# Minibinder design against a MarR family regulator

The starting design is a 94-residue minibinder that rests mainly through its third helix on the target, a MarR family winged helix-turn-helix transcriptional regulator from Actinomycetes. All structures and outcomes here come from prediction, and none has been tested experimentally.

Target sequence: MTPEEDVLAAALLSLYDLTSRTTEAVSPTLDEHGLTLNTAYTLWAIAPDEPPPSMGVLAERTRCSPPNLTFLCDQLEARGLILRAVPASDRRQRVVKLTDAGRAARSAVVDVMLSRSPLRTLSRADLMELHRLLQSASDPEVPSSRRP

Starting binder sequence: QFASLVYRSEEVREELERRAQEFQQQMAQPNSPEEFEQKFDEFLAYVLSEMGPEIDESDELSEDEKIFAKDQVFDFFMELRPVAFLSLILRLLQ

Here is the predicted structure of the unmutated complex.
């Protein structure tokens, strides 16, 4: 491998290790709350301090196909954690709302994720830079063929 | 801590293992990343539609456990997805 390929391989292995360690750290506590990793992630993606997201917005946030998101929402609704509604202001959109129980469960999920994450020891500056790098790597690039 | 609820039900565990074999057979068929995504989503929806009612009929699980078990089936196949995708990439490189 070239030196550049060695660095890429090390980064990929580090991301894999970090993901595995995070899952191991949080899953037992999520289980105690009756949640799995994917239902917990879906619940976390519904921010309580903003307007309820549409199903389309939530699918984008969770990177779920529409059928997979529907399943996850069905499971959360069966637990009484969310409701799906059609807002009077836009009857073409179904939105996802947290119930009171959903807000409490989401708060517990966020607390578990943040308190158990291997990333918790990083400085604010390092976390901001990591977030920037990860967004850059995972976002579809706008075509930048403005060059001659 | 304690065993997963899916693994506490012998009937559900055995069915999950059989569906995992079916998963491997079906996910060997796609020939592009796009076909893989479609086939995976179709398989996951199919398996949930088949196992969901079977879990609901279980004599071994409480109602809360049935809900959790369906979540565990979903997560099980989501964990298999990256491995199956790598297998596709390796086939395409040959």
């Amino acid at each position: 491998m070239t030196p550049e390929e060695d660095v890429l391989a090390a980064a990929l292995l580090s991301l894999y290790d970090l993901t595995s360690r995070t899952t191991e750290a949080v899953s037992p506590t999520l289980d105690e709350h009756g949640l799995t990793l994917n239902t917990a992630y879906t619940l976390w993606a519904i921010a309580p301090d903003e307007p309820p997201p549409s199903m389309g917005v939530l699918a984008e946030r969770t990177r779920c196909s529409p059928p997979n998101l529907t399943f996850l929402c069905d499971q959360l609704e069966a637990r009484g954690l969310i409701l799906r509604a059609v807002p009077a202001s836009d009857r073409r959109q179904r939105v996802v709302k947290l119930t009171d129980a959903g807000r409490a469960a989401r708060s517990a999920v966020v607390d578990v994720m943040l308190s158990r994450s291997p990333l918790r020891t990083l400085s604010r500056a390092d976390l901001m830079e990591l977030h920037r790098l990860l967004q850059s790597a995972s976002d579809p690039e706008v075509p930048s063929s403005r060059r001659p | 801590q304690f065993a997963s609820l899916v693994y506490r039900s012998e009937e559900v565990r055995e069915e999950l293992e059989r569906r995992a074999q079916e998963f491997q057979q079906q996910m060997a068929q796609p020939n592009s990343p796009e076909e893989f995504e479609q086939k995976f989503d179709e398989f996951l929806a199919y398996v949930l539609s088949e196992m969901g009612p079977e879990i609901d009929e279980s004599d071994e699980l409480s109602e809360d456990e049935k809900i959790f078990a369906k979540d565990q089936v979903f997560d099980f196949f989501m964990e298999l997805r990256p491995v199956a995708f790598l297998s596709l990439i390796l086939r395409l490189l040959q």

On binder helix 3, F68 covers target D31 and the G34–T36 loop, while F74 sits among target N38, N68, F71 and L72. Binder D75 hydrogen bonds to target N38 and the backbone of L37. Binder I67 and D71 meet target Q75 and R79, and K70 touches target F71. From helix 2, binder D41, L44 and L48 reach target S65, N68 and F71, respectively. Each round applies swaps to the working design, the best one so far, and is judged against it.

Round 1. P53E/D71A is favored by the calculation and becomes the working design. Binder D71 loses its hydrogen bond to target Q75 and its salt bridge to R79, and the alanine keeps only the contact with T36. Binder I67 now lies against target Q75. The polar bonds may not have repaid the cost of partly burying a carboxylate. Position 53 has no lasting target contact, but replacing a proline could help helix 2, so neither swap can take sole credit.

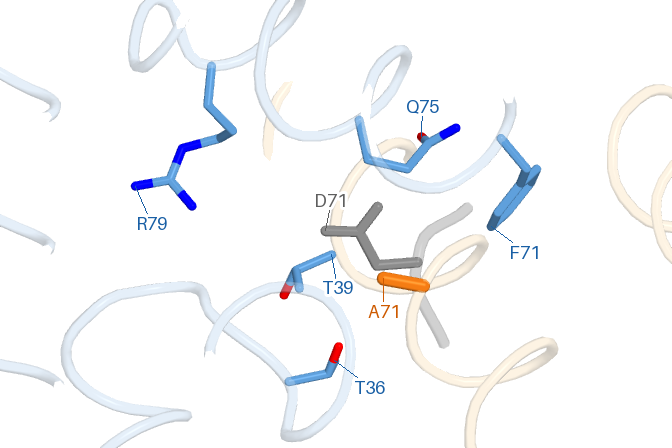
D71A, with the old side chain in gray, the new one in orange, and target T36, T39, F71, Q75 and R79 in blue. Throughout, dashed lines are the polar contacts of just the one model drawn; the text follows the consensus of the predictions, so the two can differ.

Round 2. I67V/F74T has a strongly negative predicted effect and is discarded. The variant cannot be placed reliably on the target, so its contacts are unknown. In the working design, binder I67 lies along target Q75, A78 and R79, and F74 fills the space between target N38, N68, F71 and L72. Trading that large ring for a small polar threonine is the more drastic change and the likelier cause.

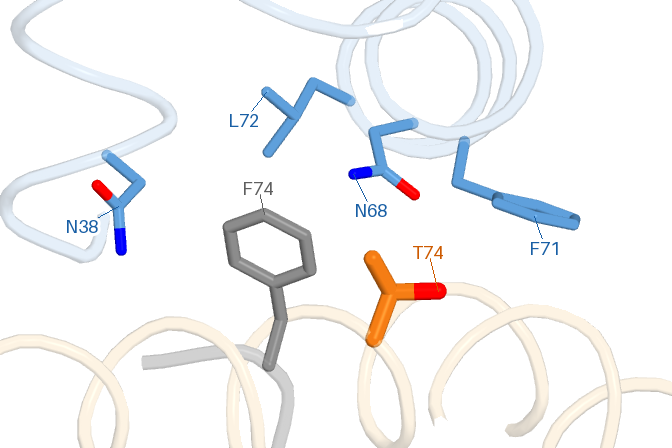
F74T beside target N38, N68, F71 and L72.

Round 3. With L48V/I67M, predicted affinity is lower, and the working design stays. Binder V48 still reaches target F71, while M67 keeps target A78 and R79 but loses Q75. New contacts from binder D41, L44 and L86 to target S65, N68 and L12, respectively, do not make up the difference. A shorter side chain at 48 or a more flexible one at 67 could loosen the fit.

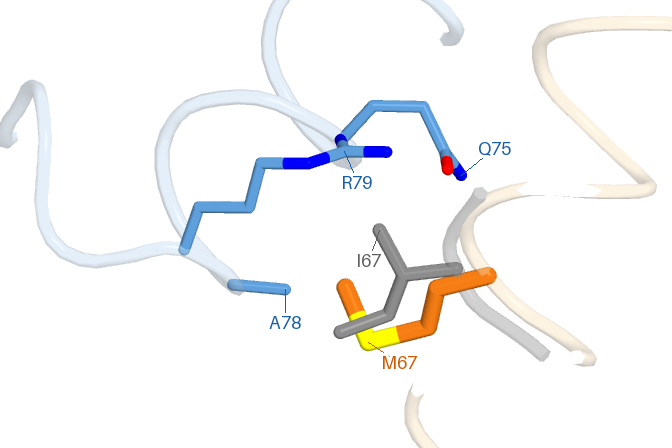
I67M beside target Q75, A78 and R79.

Round 4. L48F/D75L is strongly disfavored by the calculation and is dropped. No dependable binding arrangement emerges. Binder D75 normally hydrogen bonds to target N38 and the backbone of L37 and N38, at the start of a helix. A carboxylate suits the exposed backbone amides typical of such a site, and leucine cannot satisfy them. A bulkier residue at binder 48 may also crowd target F71.

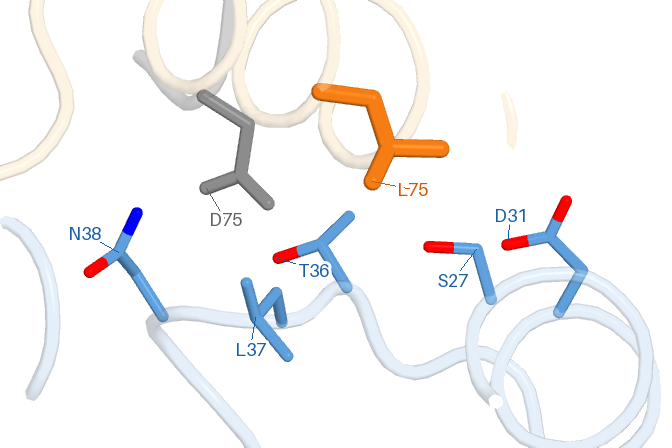
D75L, with the variant laid onto the earlier design's pose, near target T36, L37 and N38.

Round 5. P82A/V83K is predicted to be beneficial and joins the round 1 swaps in the working design. Neither original residue holds a target contact, whereas A82 and K83 both rest against target Y16, and binder L86 gains target L13 and Y16. Removing the proline plausibly lets helix 3 run more regularly along this surface, and the hydrocarbon stem of lysine suits a tyrosine ring. The individual contributions are not separated.

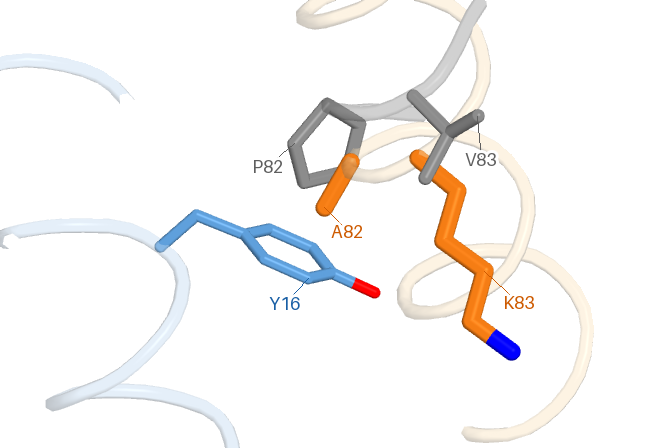
P82A/V83K beside target Y16.

Round 6. For F68M/L86W the predicted effect is negative, so neither swap is kept. Binder M68 retains target D31 and the G34–T36 loop. W86, however, loses the leucine's hold on target L12, L13 and Y16, and binder K83 also leaves Y16. Contacts gained by binder D41, L44 and K70 do not compensate. Tryptophan is probably too large for this hydrophobic patch.

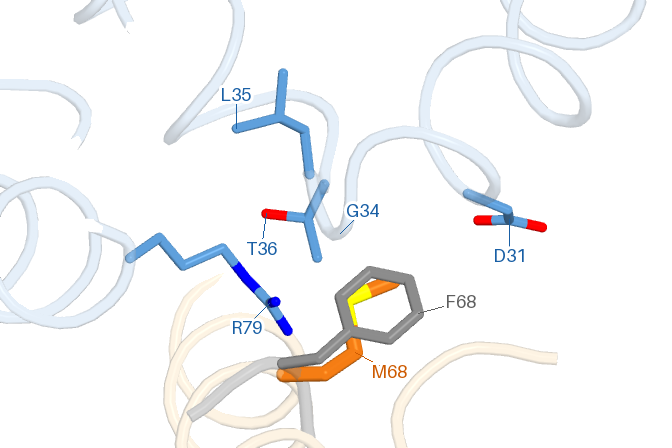
F68M beside target D31, G34, L35, T36 and R79.

Round 7. I67L/L90H lowers predicted affinity and is set aside. Binder L67 meets target Q75, A78 and R79 just as isoleucine does. L90 only grazes target A9 and L13, and histidine loses even that. A polar ring may suit this nonpolar edge poorly, although the different branching of leucine at 67 could also matter.

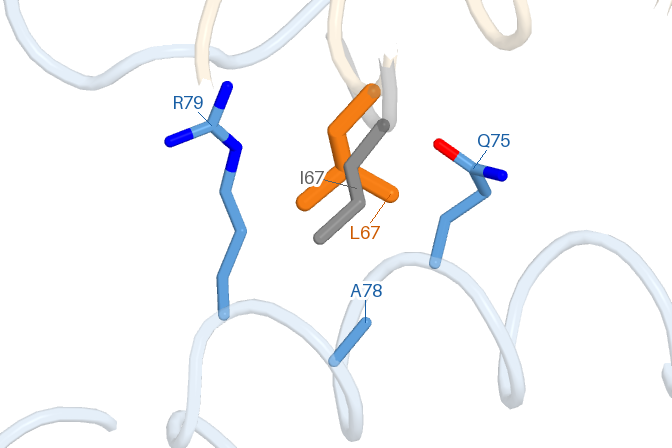
I67L beside target Q75, A78 and R79.

Round 8. Y46A/E79Q is predicted to be neutral, and the working design is unchanged. Binder position 46 stays off the target with either residue. At binder 79, glutamine brushes target T23 where glutamate has no regular partner, and binder K70 settles against target Q75. These peripheral contacts appear to add little.

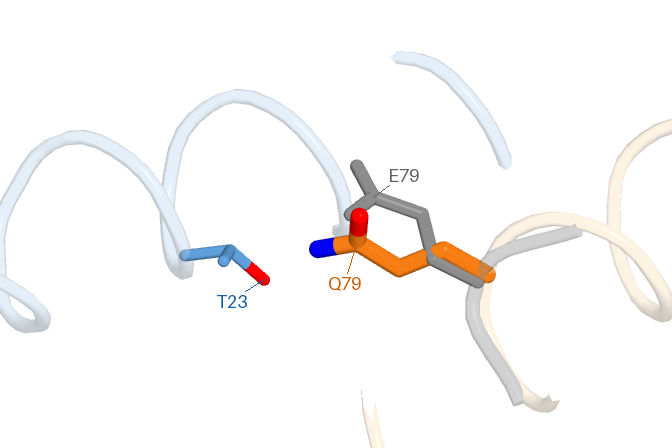
E79Q beside target T23.

Round 9. E37D/F85R makes no appreciable difference to predicted affinity and is not adopted. Neither binder position, 37 on helix 2 or 85 on helix 3, engages the target before or after. That probably explains why even replacing an aromatic side chain with a charged one is tolerated.

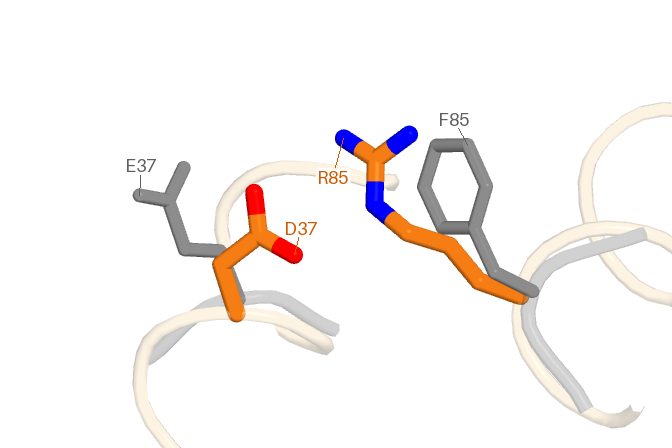
E37D/F85R, with no target residue close enough to be drawn.

Round 10. The predicted effect of Y7A/F68M is neutral, and the swaps are not carried forward. Binder position 7 lies in a loop and makes no lasting target contact. M68 again covers target D31, G34, L35 and T36, so this site seems not to need an aromatic ring. That points to L86W as the likely source of the loss in round 6.

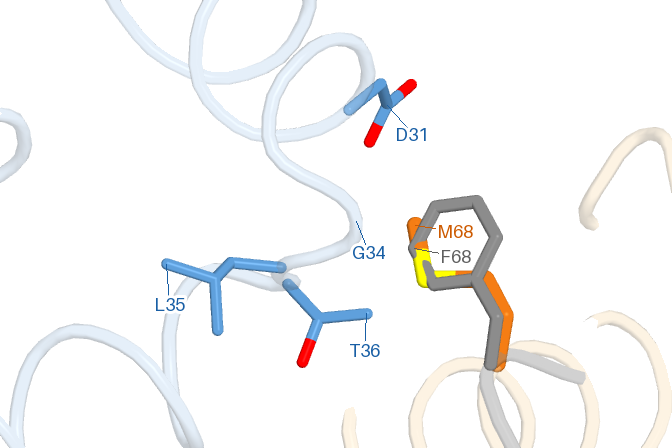
F68M beside target D31, G34, L35 and T36.

Round 11. F74L/M78F is disfavored by the calculation and is discarded. Binder L74 keeps target N38, F71 and L72 but no longer reaches N68. Binder F78 makes fuller contact with target N38 than the methionine does, without rescuing the pair. As with round 2, a plausible reading is that a smaller residue at 74 leaves part of the site unfilled.

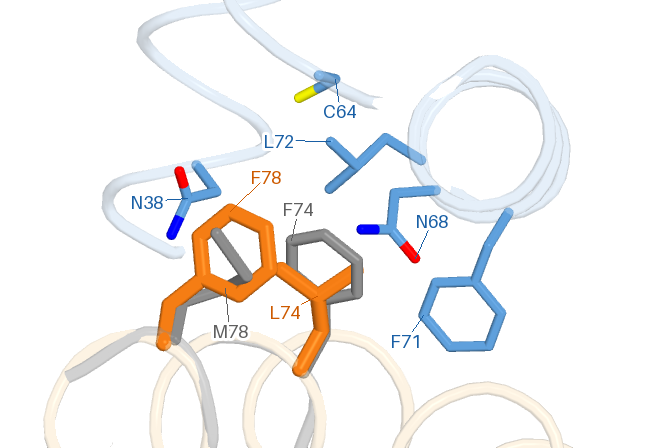
F74L/M78F beside target N38, C64, N68, F71 and L72.

Round 12. With I67K/L93Y, predicted affinity is much lower, and the working design stands. Binder K67 gains a hydrogen bond to the backbone of target A78 but loses Q75, and it brings a positive charge next to target R79. Near the binder's C-terminus, Y93 contacts target E5 instead of A9. Charge repulsion and a poorly fitting ring are both possible causes.

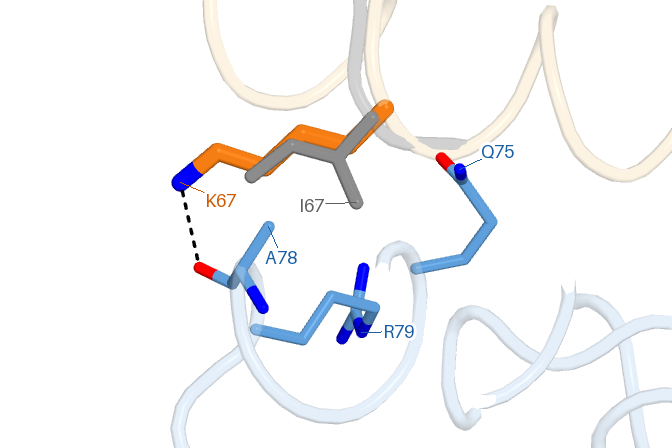
I67K beside target Q75, A78 and R79.

Round 13. I67V/A82S leaves predicted affinity about level and is not kept. Binder V67 preserves the contacts with target Q75, A78 and R79, while S82 touches target Y16 more lightly than alanine does. Valine branches close to the backbone like isoleucine, which may be why it fits. Its tolerance here strengthens the case against F74T in round 2.

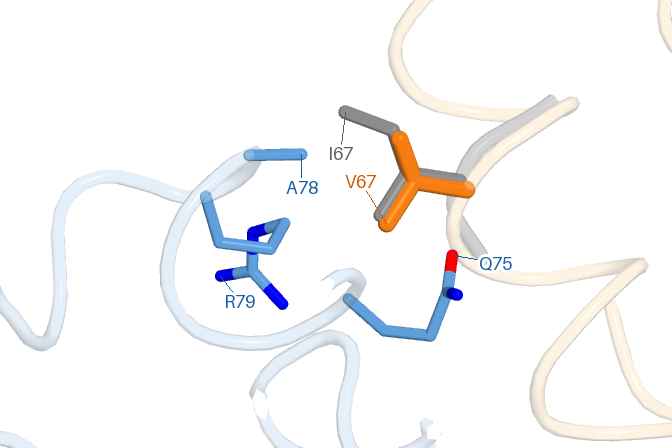
I67V beside target Q75, A78 and R79.

Round 14. K70E/A71L is predicted to be deleterious and is dropped. Binder E70 hydrogen bonds to target Q75, where lysine only skims F71 and Q75. Binder L71 adds target T39 and Q75 to its T36 contact, and binder D75 also gains T36. The added contacts do not explain the loss. Together with round 1, it may mean that position 71 is best kept small, though the charge reversal at 70 could be responsible.

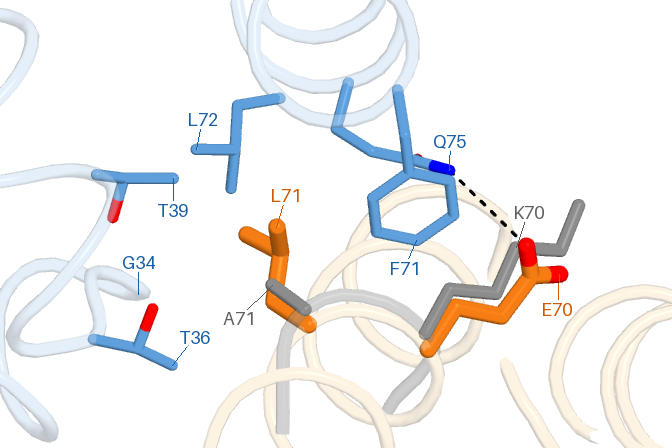
K70E/A71L beside target T36, T39, F71 and Q75.

Round 15. The calculation neither favors nor disfavors F68V/L93I, so the working design stays. Binder V68 keeps target G34 and picks up R79, giving up D31, L35 and T36. I93 contacts target M1, E5 and L8 in place of A9. Both positions seem to accept other nonpolar residues, although a loss at one could mask a gain at the other.

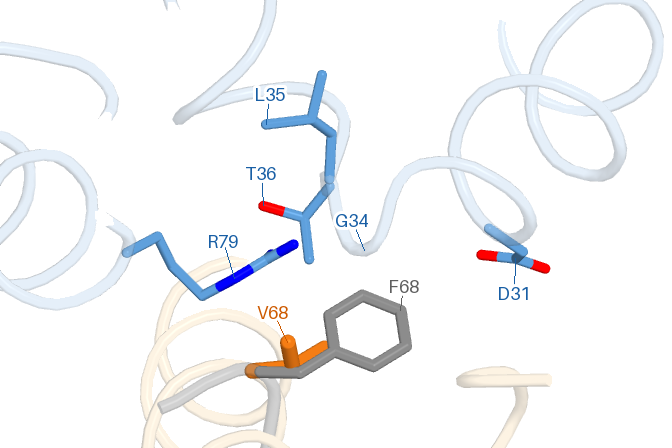
F68V beside target D31, G34, L35, T36 and R79.

Round 16. A3L/L44A has a large negative predicted effect and is discarded. Binder position 3 is in a loop and stays off the target, and L44 has only a faint contact with target N68, which alanine loses. So small an interface change does not account for the result. One of the swaps may instead disturb the binder's own fold.

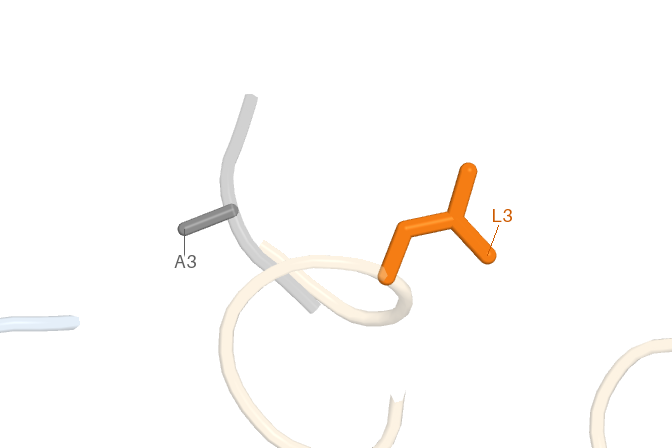
A3L, with the old binder laid onto the new pose and no target residue close enough to be drawn.

Round 17. L48Y/F74L is predicted to be strongly deleterious and is not adopted. The binder shifts on the target. Y48 stays against target F71 and hydrogen bonds to Q75, but L74 keeps only F71. Binder I67 loses target Q75, and A71 loses T36. New hydrogen bonds from binder D41 to target S65 and N68, and firmer contact between L44 and N68, do not compensate. The loss exceeds that of round 11, which shares F74L, suggesting that tyrosine at 48 helps displace helix 3.

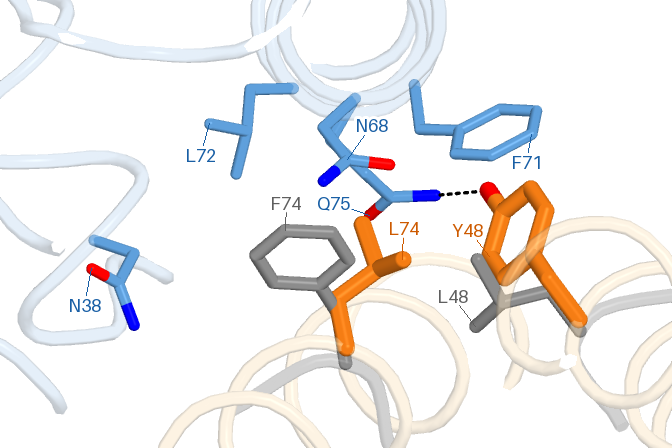
L48Y/F74L beside target N38, N68, F71, L72 and Q75.

Round 18. Predicted affinity falls with K83I/L93A, and the pair is dropped. Binder I83 still touches target Y16, but L86 no longer does. A93 loses target A9 and only just reaches E5, while binder K70 gains target Q75. Either swap could loosen the end of helix 3 from the target's N-terminal helix.

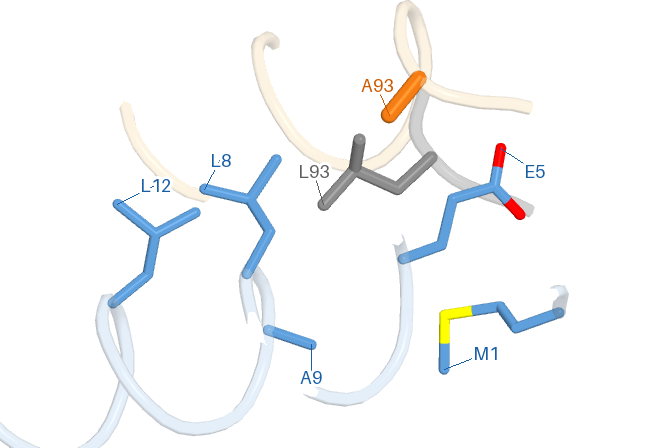
L93A beside target M1, E5, L8, A9 and L12.

The best design overall is the one from round 5, carrying P53E/D71A/P82A/V83K. Its predicted affinity is much higher than that of the starting design, and its interface is modelled with confidence.

Final binder sequence: QFASLVYRSEEVREELERRAQEFQQQMAQPNSPEEFEQKFDEFLAYVLSEMGEEIDESDELSEDEKIFAKAQVFDFFMELRAKAFLSLILRLLQ

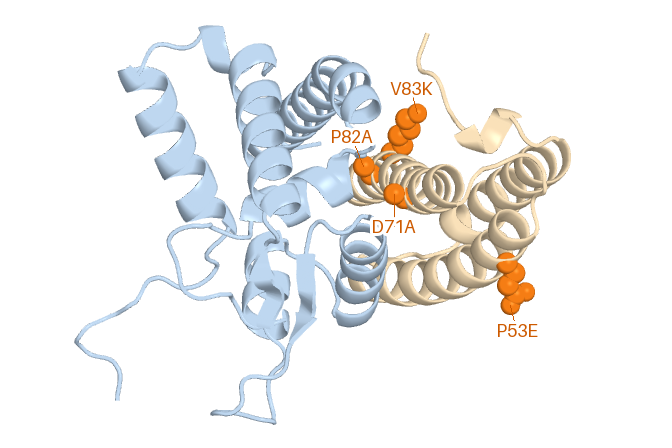
The whole final complex, with the target in pale blue, the binder in pale orange, and side chains that differ from the start as orange spheres.

Against this target, the predictions favor a long helix with a large aromatic residue and a carboxylate at its center. Binder F74 fills the site formed by target N38, N68, F71 and L72, and D75 bonds to the backbone of target L37 and N38. Every variant replacing either is disfavored, though always alongside a second swap. Nearby, the predictions favor alanine at binder 71 against target T36, isoleucine or valine at 67 along target Q75, A78 and R79, and leucine at 48 against target F71. Binder 68, over the target's G34–T36 loop, tolerates phenylalanine, methionine or valine.

Farther along the helix, the favored pattern is a small residue other than proline at binder 82 and lysine at 83, both against target Y16. Leucine at 86 covers target L12, L13 and Y16, and leucine or isoleucine at 93 meets the target's N-terminal end. Binder L44 and L90 are worth retaining despite their light contacts. The predictions argue against aromatic residues at binder 48, 86 and 93, and against a positive charge at 67. They also caution against choosing swaps for extra hydrogen bonds alone, since several disfavored variants gain them.